# Single edits to a minibinder against acyl carrier protein

The target was acyl carrier protein from Burkholderiales.

Target sequence: MNVSRQEIVERLRNIVATRLDVDISPDRIGLTDGFLSVVGIDSVGFIELRYQCEEEFGIRIDENDFVPDNFLNCDVLSGFLLTKLSAL

Starting minibinder sequence: SDPAWQAEVEAEQRLRRIFAATIRERLARTTDPEARARIVRRALRLYRRIAADSPEFLLRFHEALGLDQ

All structures and binding outcomes described here were predicted by computation, and none was measured.

## 1. D53Y

In the starting design, D53 on binder helix 2 formed a salt bridge with target R50 and a hydrogen bond to target Y51. Replacing it with tyrosine was predicted to be damaging, and the starting sequence remained the working design.

The tyrosine lay against target R50 but made neither polar interaction. Binder L46 also lost contact with target Y51, while binder L67 reached target L36. Ring packing was probably a poor substitute for a negative charge beside the target arginine.

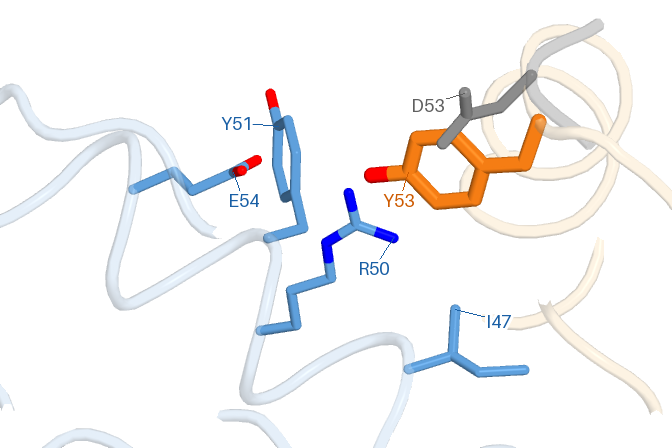
D53Y with target I47, R50, Y51 and E54, showing the old side chain in gray, the new one in orange and target residues in blue. Throughout, dashed lines are the polar contacts of just the one model drawn; only those that persist from model to model count as bonds in the text.

## 2. L58F

Binder L58, on helix 3, touched target I47 and was changed to phenylalanine. The modelled interaction became much stronger, and this variant became the working design.

F58 kept the contact with target I47 and extended to S43 and V44 on the same target helix. Binder L46 also gained contact with target I47, and binder L67 with target L36. The larger ring appeared to cover a mostly nonpolar surface that leucine had only partly reached.

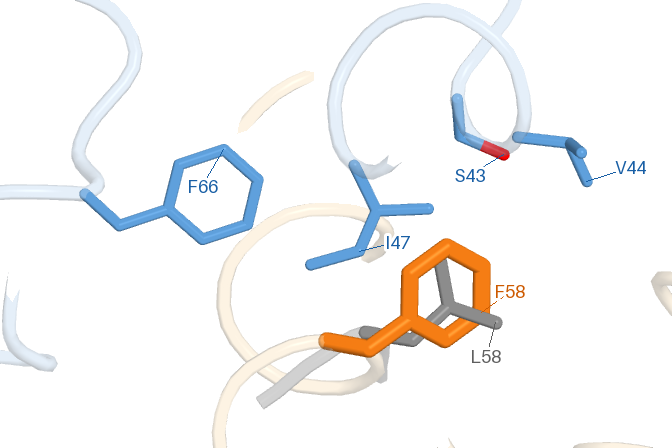
L58F beside target S43, V44, I47 and F66.

## 3. F61A

F61, on binder helix 3, sat against a hydrophobic patch formed by target F46, F66, V67, P68 and F71. With alanine in its place, the design was predicted to bind far worse, so F61 was retained.

A61 reached only target F66. New contacts from binder F57 to target F66 and from binder L67 to target S43 did not compensate, and binder L46 lost target I47. Removing the ring likely left much of the patch uncovered.

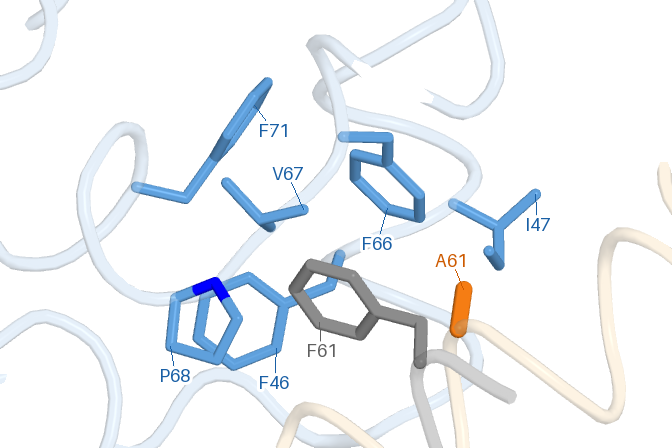
F61A with target F46, I47, F66, V67, P68 and F71.

## 4. R42L

Binder R42, on helix 2, formed a salt bridge with target D21, hydrogen-bonded to the backbone of target T18 and rested against target R19. An edit to leucine was expected to reduce affinity and was not carried forward.

L42 had no consistent contact with the target. Binder I39 and F58 also lost their contacts with target D21 and V44, respectively, and the salt bridge from binder R60 to target E63 disappeared. A shorter, uncharged side chain presumably could not engage this polar part of the site.

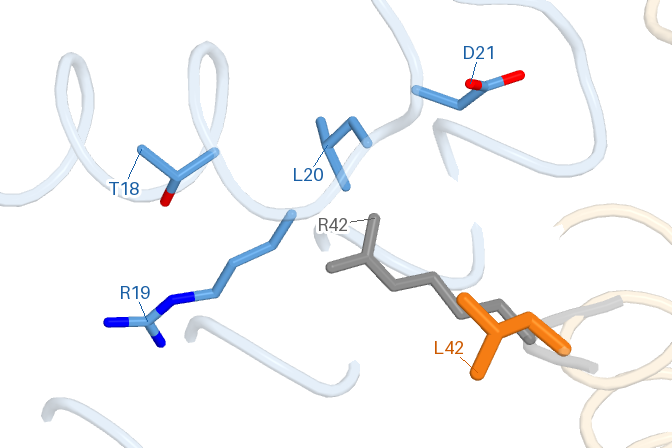
R42L near target T18, R19, L20 and D21.

## 5. A64V

A64, on binder helix 3, lay against target P68 and was enlarged to valine. The edit was predicted to be highly damaging, and the working design kept alanine.

V64 still touched target P68, but binder F61 lost target F71, while binder F57 gained target F66. The branched side chain may have been too bulky for the close approach to the proline, shifting helix 3 on the hydrophobic patch. Valine's lower helix propensity could also have contributed.

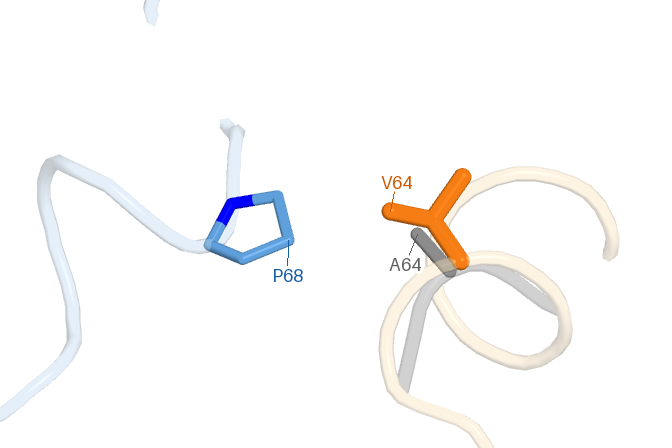
A64V next to target P68.

## 6. F57L

Binder F57, on helix 3, contacted target R50 and E63. The variant with leucine here was expected to be a stronger binder, and F57L joined L58F in the working design.

L57 stayed in contact with target E63 but exchanged target R50 for F66. The smaller side chain may have fitted better at the edge of the hydrophobic patch, where it had an aromatic partner as well as a charged neighbour.

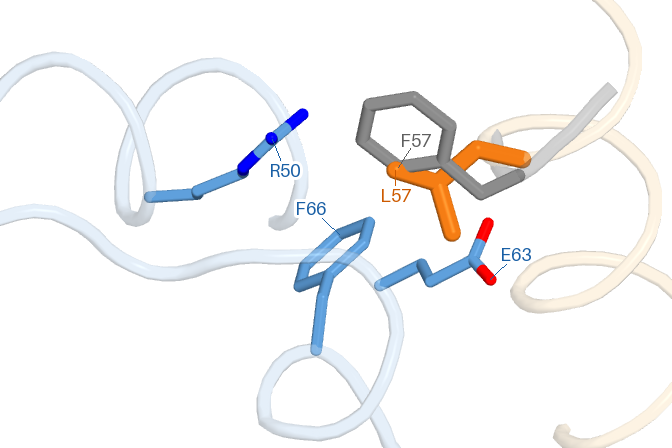
F57L among target R50, E63 and F66.

## 7. F61A

F61A was tried again, now with leucine at binder position 57. Before the edit, F61 still contacted target F46, F66, V67, P68 and F71. The modelled interaction became much weaker, and the edit was set aside.

As before, alanine touched only target F66, and binder L46 lost target I47. Binder T22 gained contact with target D42, and binder L67 with target S43. The matching outcomes suggested that the large ring was needed whether binder position 57 held phenylalanine or leucine.

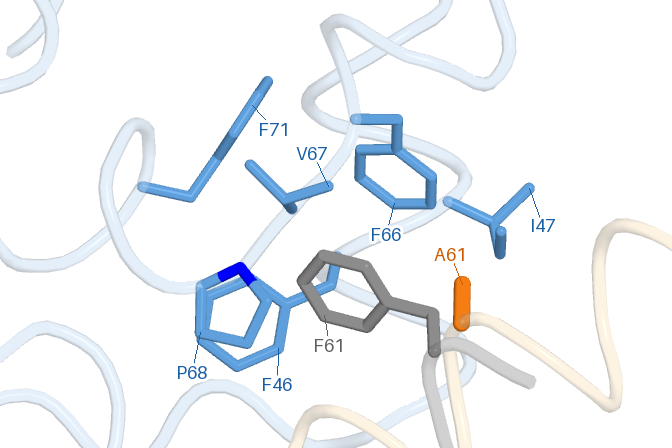
F61A facing target F46, I47, F66, V67, P68 and F71.

## 8. L65H

Near the end of binder helix 3, L65 nestled against target S43, F46 and P68. Histidine at this position was expected to reduce affinity sharply, so leucine stayed.

H65 retained target F46 and P68 but no longer touched S43, and binder L46 lost contact with target I47. The polar imidazole was probably ill suited to the phenylalanine and proline rings, which offer little to replace its hydrogen bonds with water.

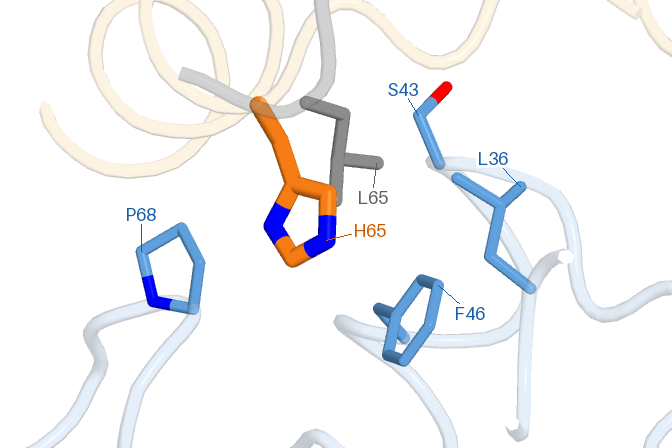
L65H with target L36, S43, F46 and P68.

## 9. R42D

This edit reversed the charge of binder R42, which paired with target D21, hydrogen-bonded to the target T18 backbone and touched target R19. The variant was predicted to bind far worse and was dropped.

It could not be placed reliably on the target, so its contacts were unknown. A plausible explanation was that aspartate both removed the arginine's interactions and brought a negative charge near target D21. Such repulsion would fit a larger penalty than that for neutral leucine.

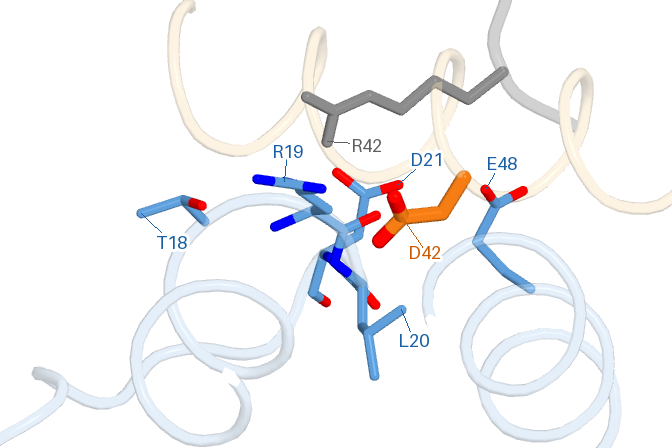
R42D, with the variant superimposed on the earlier design's pose, near target T18, R19, L20, D21 and E48.

## 10. F58Q

Binder F58, which spanned target S43, V44 and I47 from helix 3, was changed to glutamine. The result was expected to be a much weaker binder, and F58 remained in the working design.

Q58 touched only target I47, although binder T22 gained target D42 and binder I50 gained target Y51. Like the original leucine, glutamine did not reach target S43 or V44, and it also put a polar amide on a largely nonpolar surface. Both comparisons pointed to a preference for broad hydrophobic coverage.

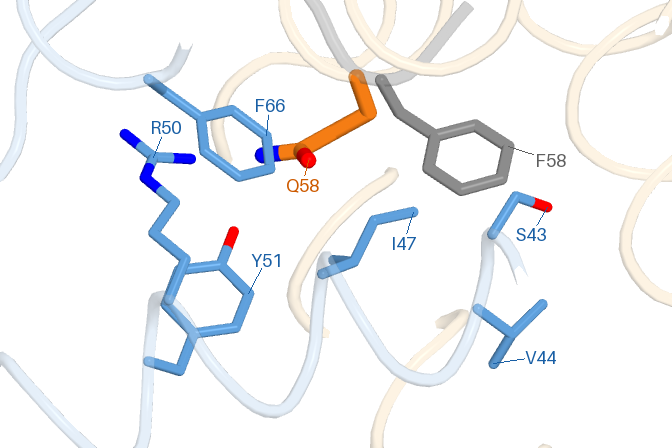
F58Q with target S43, V44, I47, R50, Y51 and F66.

## 11. L57R

L57, on binder helix 3, lay against target E63 and F66 and was replaced with arginine. The modelled interaction weakened, leaving the working design unchanged.

R57 formed no salt bridge with target E63 and instead sat close to the positive charge of target R50. The leucine's contacts were gone, as was the hydrogen bond from binder D53 to target Y51. Repulsion and lost packing probably both contributed.

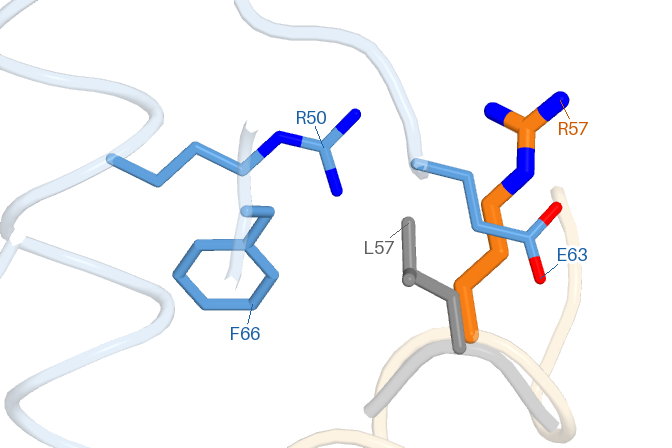
L57R beside target R50, E63 and F66.

## 12. R49M

Binder R49, on helix 2, rested against target Y51. Methionine was predicted to be tolerated here, with essentially no change in binding, and the working design kept arginine.

M49 also lay against target Y51. Both side chains are long and flexible, so the contact likely relied more on their nonpolar portions meeting the ring than on a positive charge.

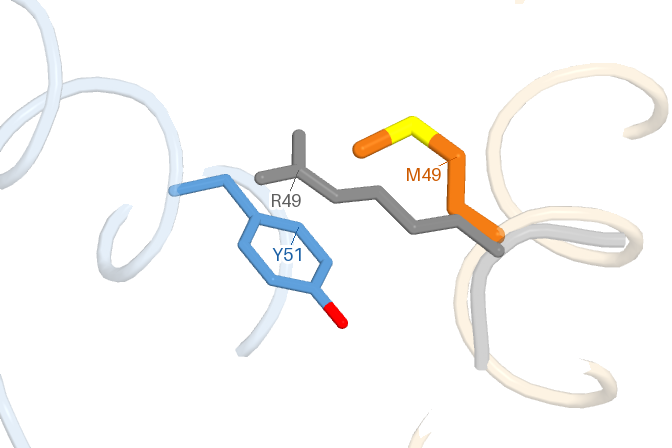
R49M alongside target Y51.

## 13. I50V

I50, on binder helix 2, contacted target I47 and was shortened to valine. The edit was expected to enhance affinity, and it was added to F57L and L58F in the working design.

V50 still touched target I47, so the contacts did not explain the gain. One possibility was that a slightly smaller side chain let the helices settle together more easily.

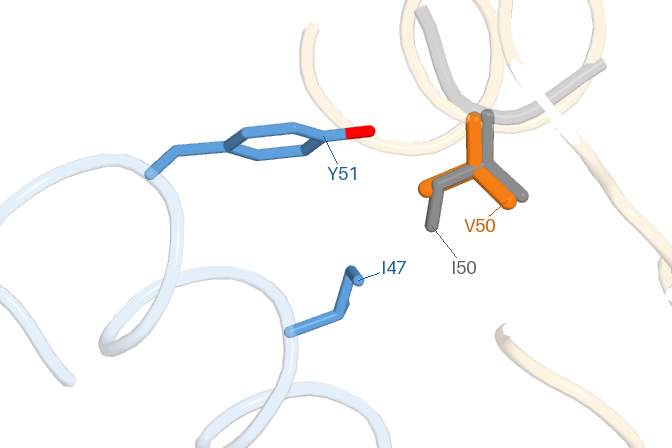
I50V near target I47 and Y51.

## 14. F61V

Valine replaced binder F61, whose ring contacted target F46, F66, V67, P68 and F71. This variant was predicted to bind much worse and was not kept.

V61 touched only target F66. Binder A64 and L65 both lost target P68, while binder L67 gained target D42 and S43. Like alanine, valine is nonpolar but seemed too small to span the patch, and the end of helix 3 may have shifted as a result.

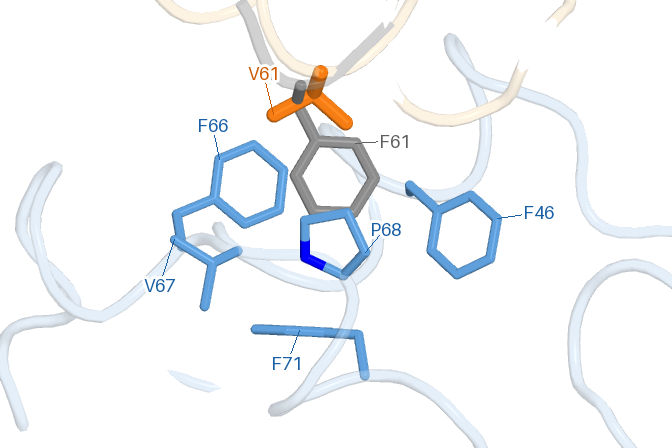
F61V with target F46, F66, V67, P68 and F71.

## 15. L46V

Binder L46, on helix 2, touched target V44, I47, E48 and Y51. Changing it to valine left the modelled interaction about as strong as before, and leucine was retained.

V46 kept target V44 and E48 but lost I47 and Y51, and binder D53 no longer hydrogen-bonded to target Y51. These contacts apparently added little in this setting, perhaps in part because binder V50 and F58 already covered target I47.

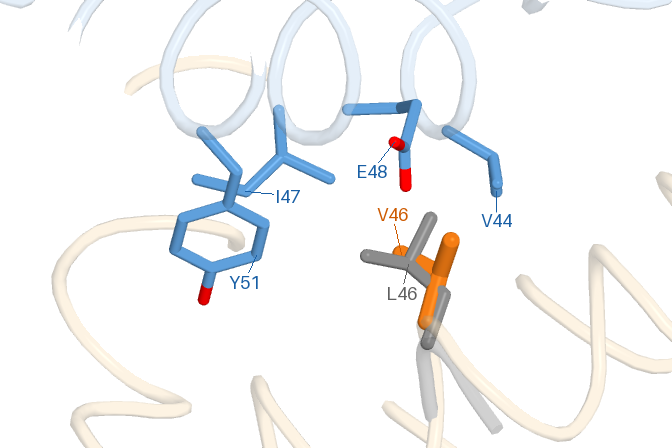
L46V among target V44, I47, E48 and Y51.

## 16. R42Y

Binder R42, with its salt bridge to target D21 and hydrogen bond to the target T18 backbone, was changed to tyrosine. The variant was expected to be a weaker binder, so arginine stayed.

Y42 made no persistent contact with the target despite its size and its hydroxyl group. Together with the leucine and aspartate variants, this suggested that the position called for a positive charge on a long side chain.

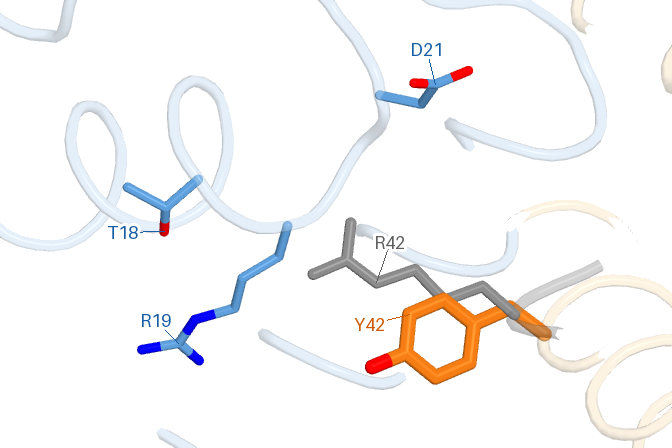
R42Y near target T18, R19 and D21.

## Final design and what the target favored

The best design overall carried I50V, F57L and L58F. It was predicted to bind far better than the starting design, and its interface was modelled with confidence.

Final sequence: SDPAWQAEVEAEQRLRRIFAATIRERLARTTDPEARARIVRRALRLYRRVAADSPELFLRFHEALGLDQ

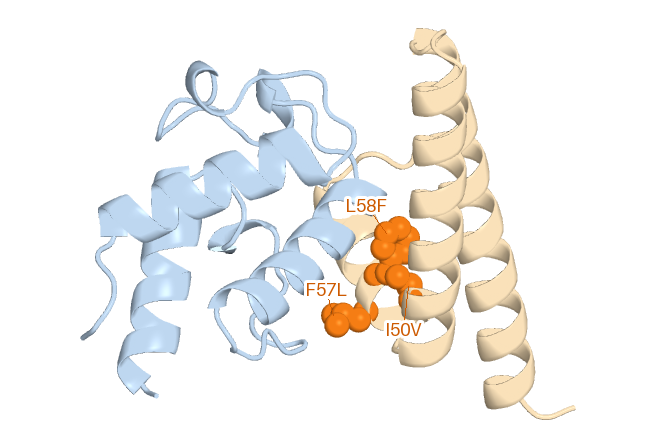
The final complex, with the target in pale blue, the binder in pale orange and side chains that differ from the start as orange spheres.

The predictions favored a hydrophobic face on binder helix 3, with F61 covering the patch of target F46, F66, V67, P68 and F71, and F58 lying across target S43, V44 and I47. Smaller side chains at either position were strongly disfavored. Beside target F46 and P68, binder position 65 did far better with leucine than with polar histidine.

Around these anchors, less bulk was preferred: alanine over valine at binder position 64, leucine over phenylalanine at 57 and valine over isoleucine at 50. Binder positions 46 and 49 were more permissive, each tolerating the one nonpolar replacement tried.

At the polar edges, the predictions favored complementary charges, with binder R42 facing target D21 and binder D53 facing target R50. They argued against replacing either with a neutral side chain, and against placing an acidic residue at binder position 42, near target D21, or a basic one at binder position 57, near target R50.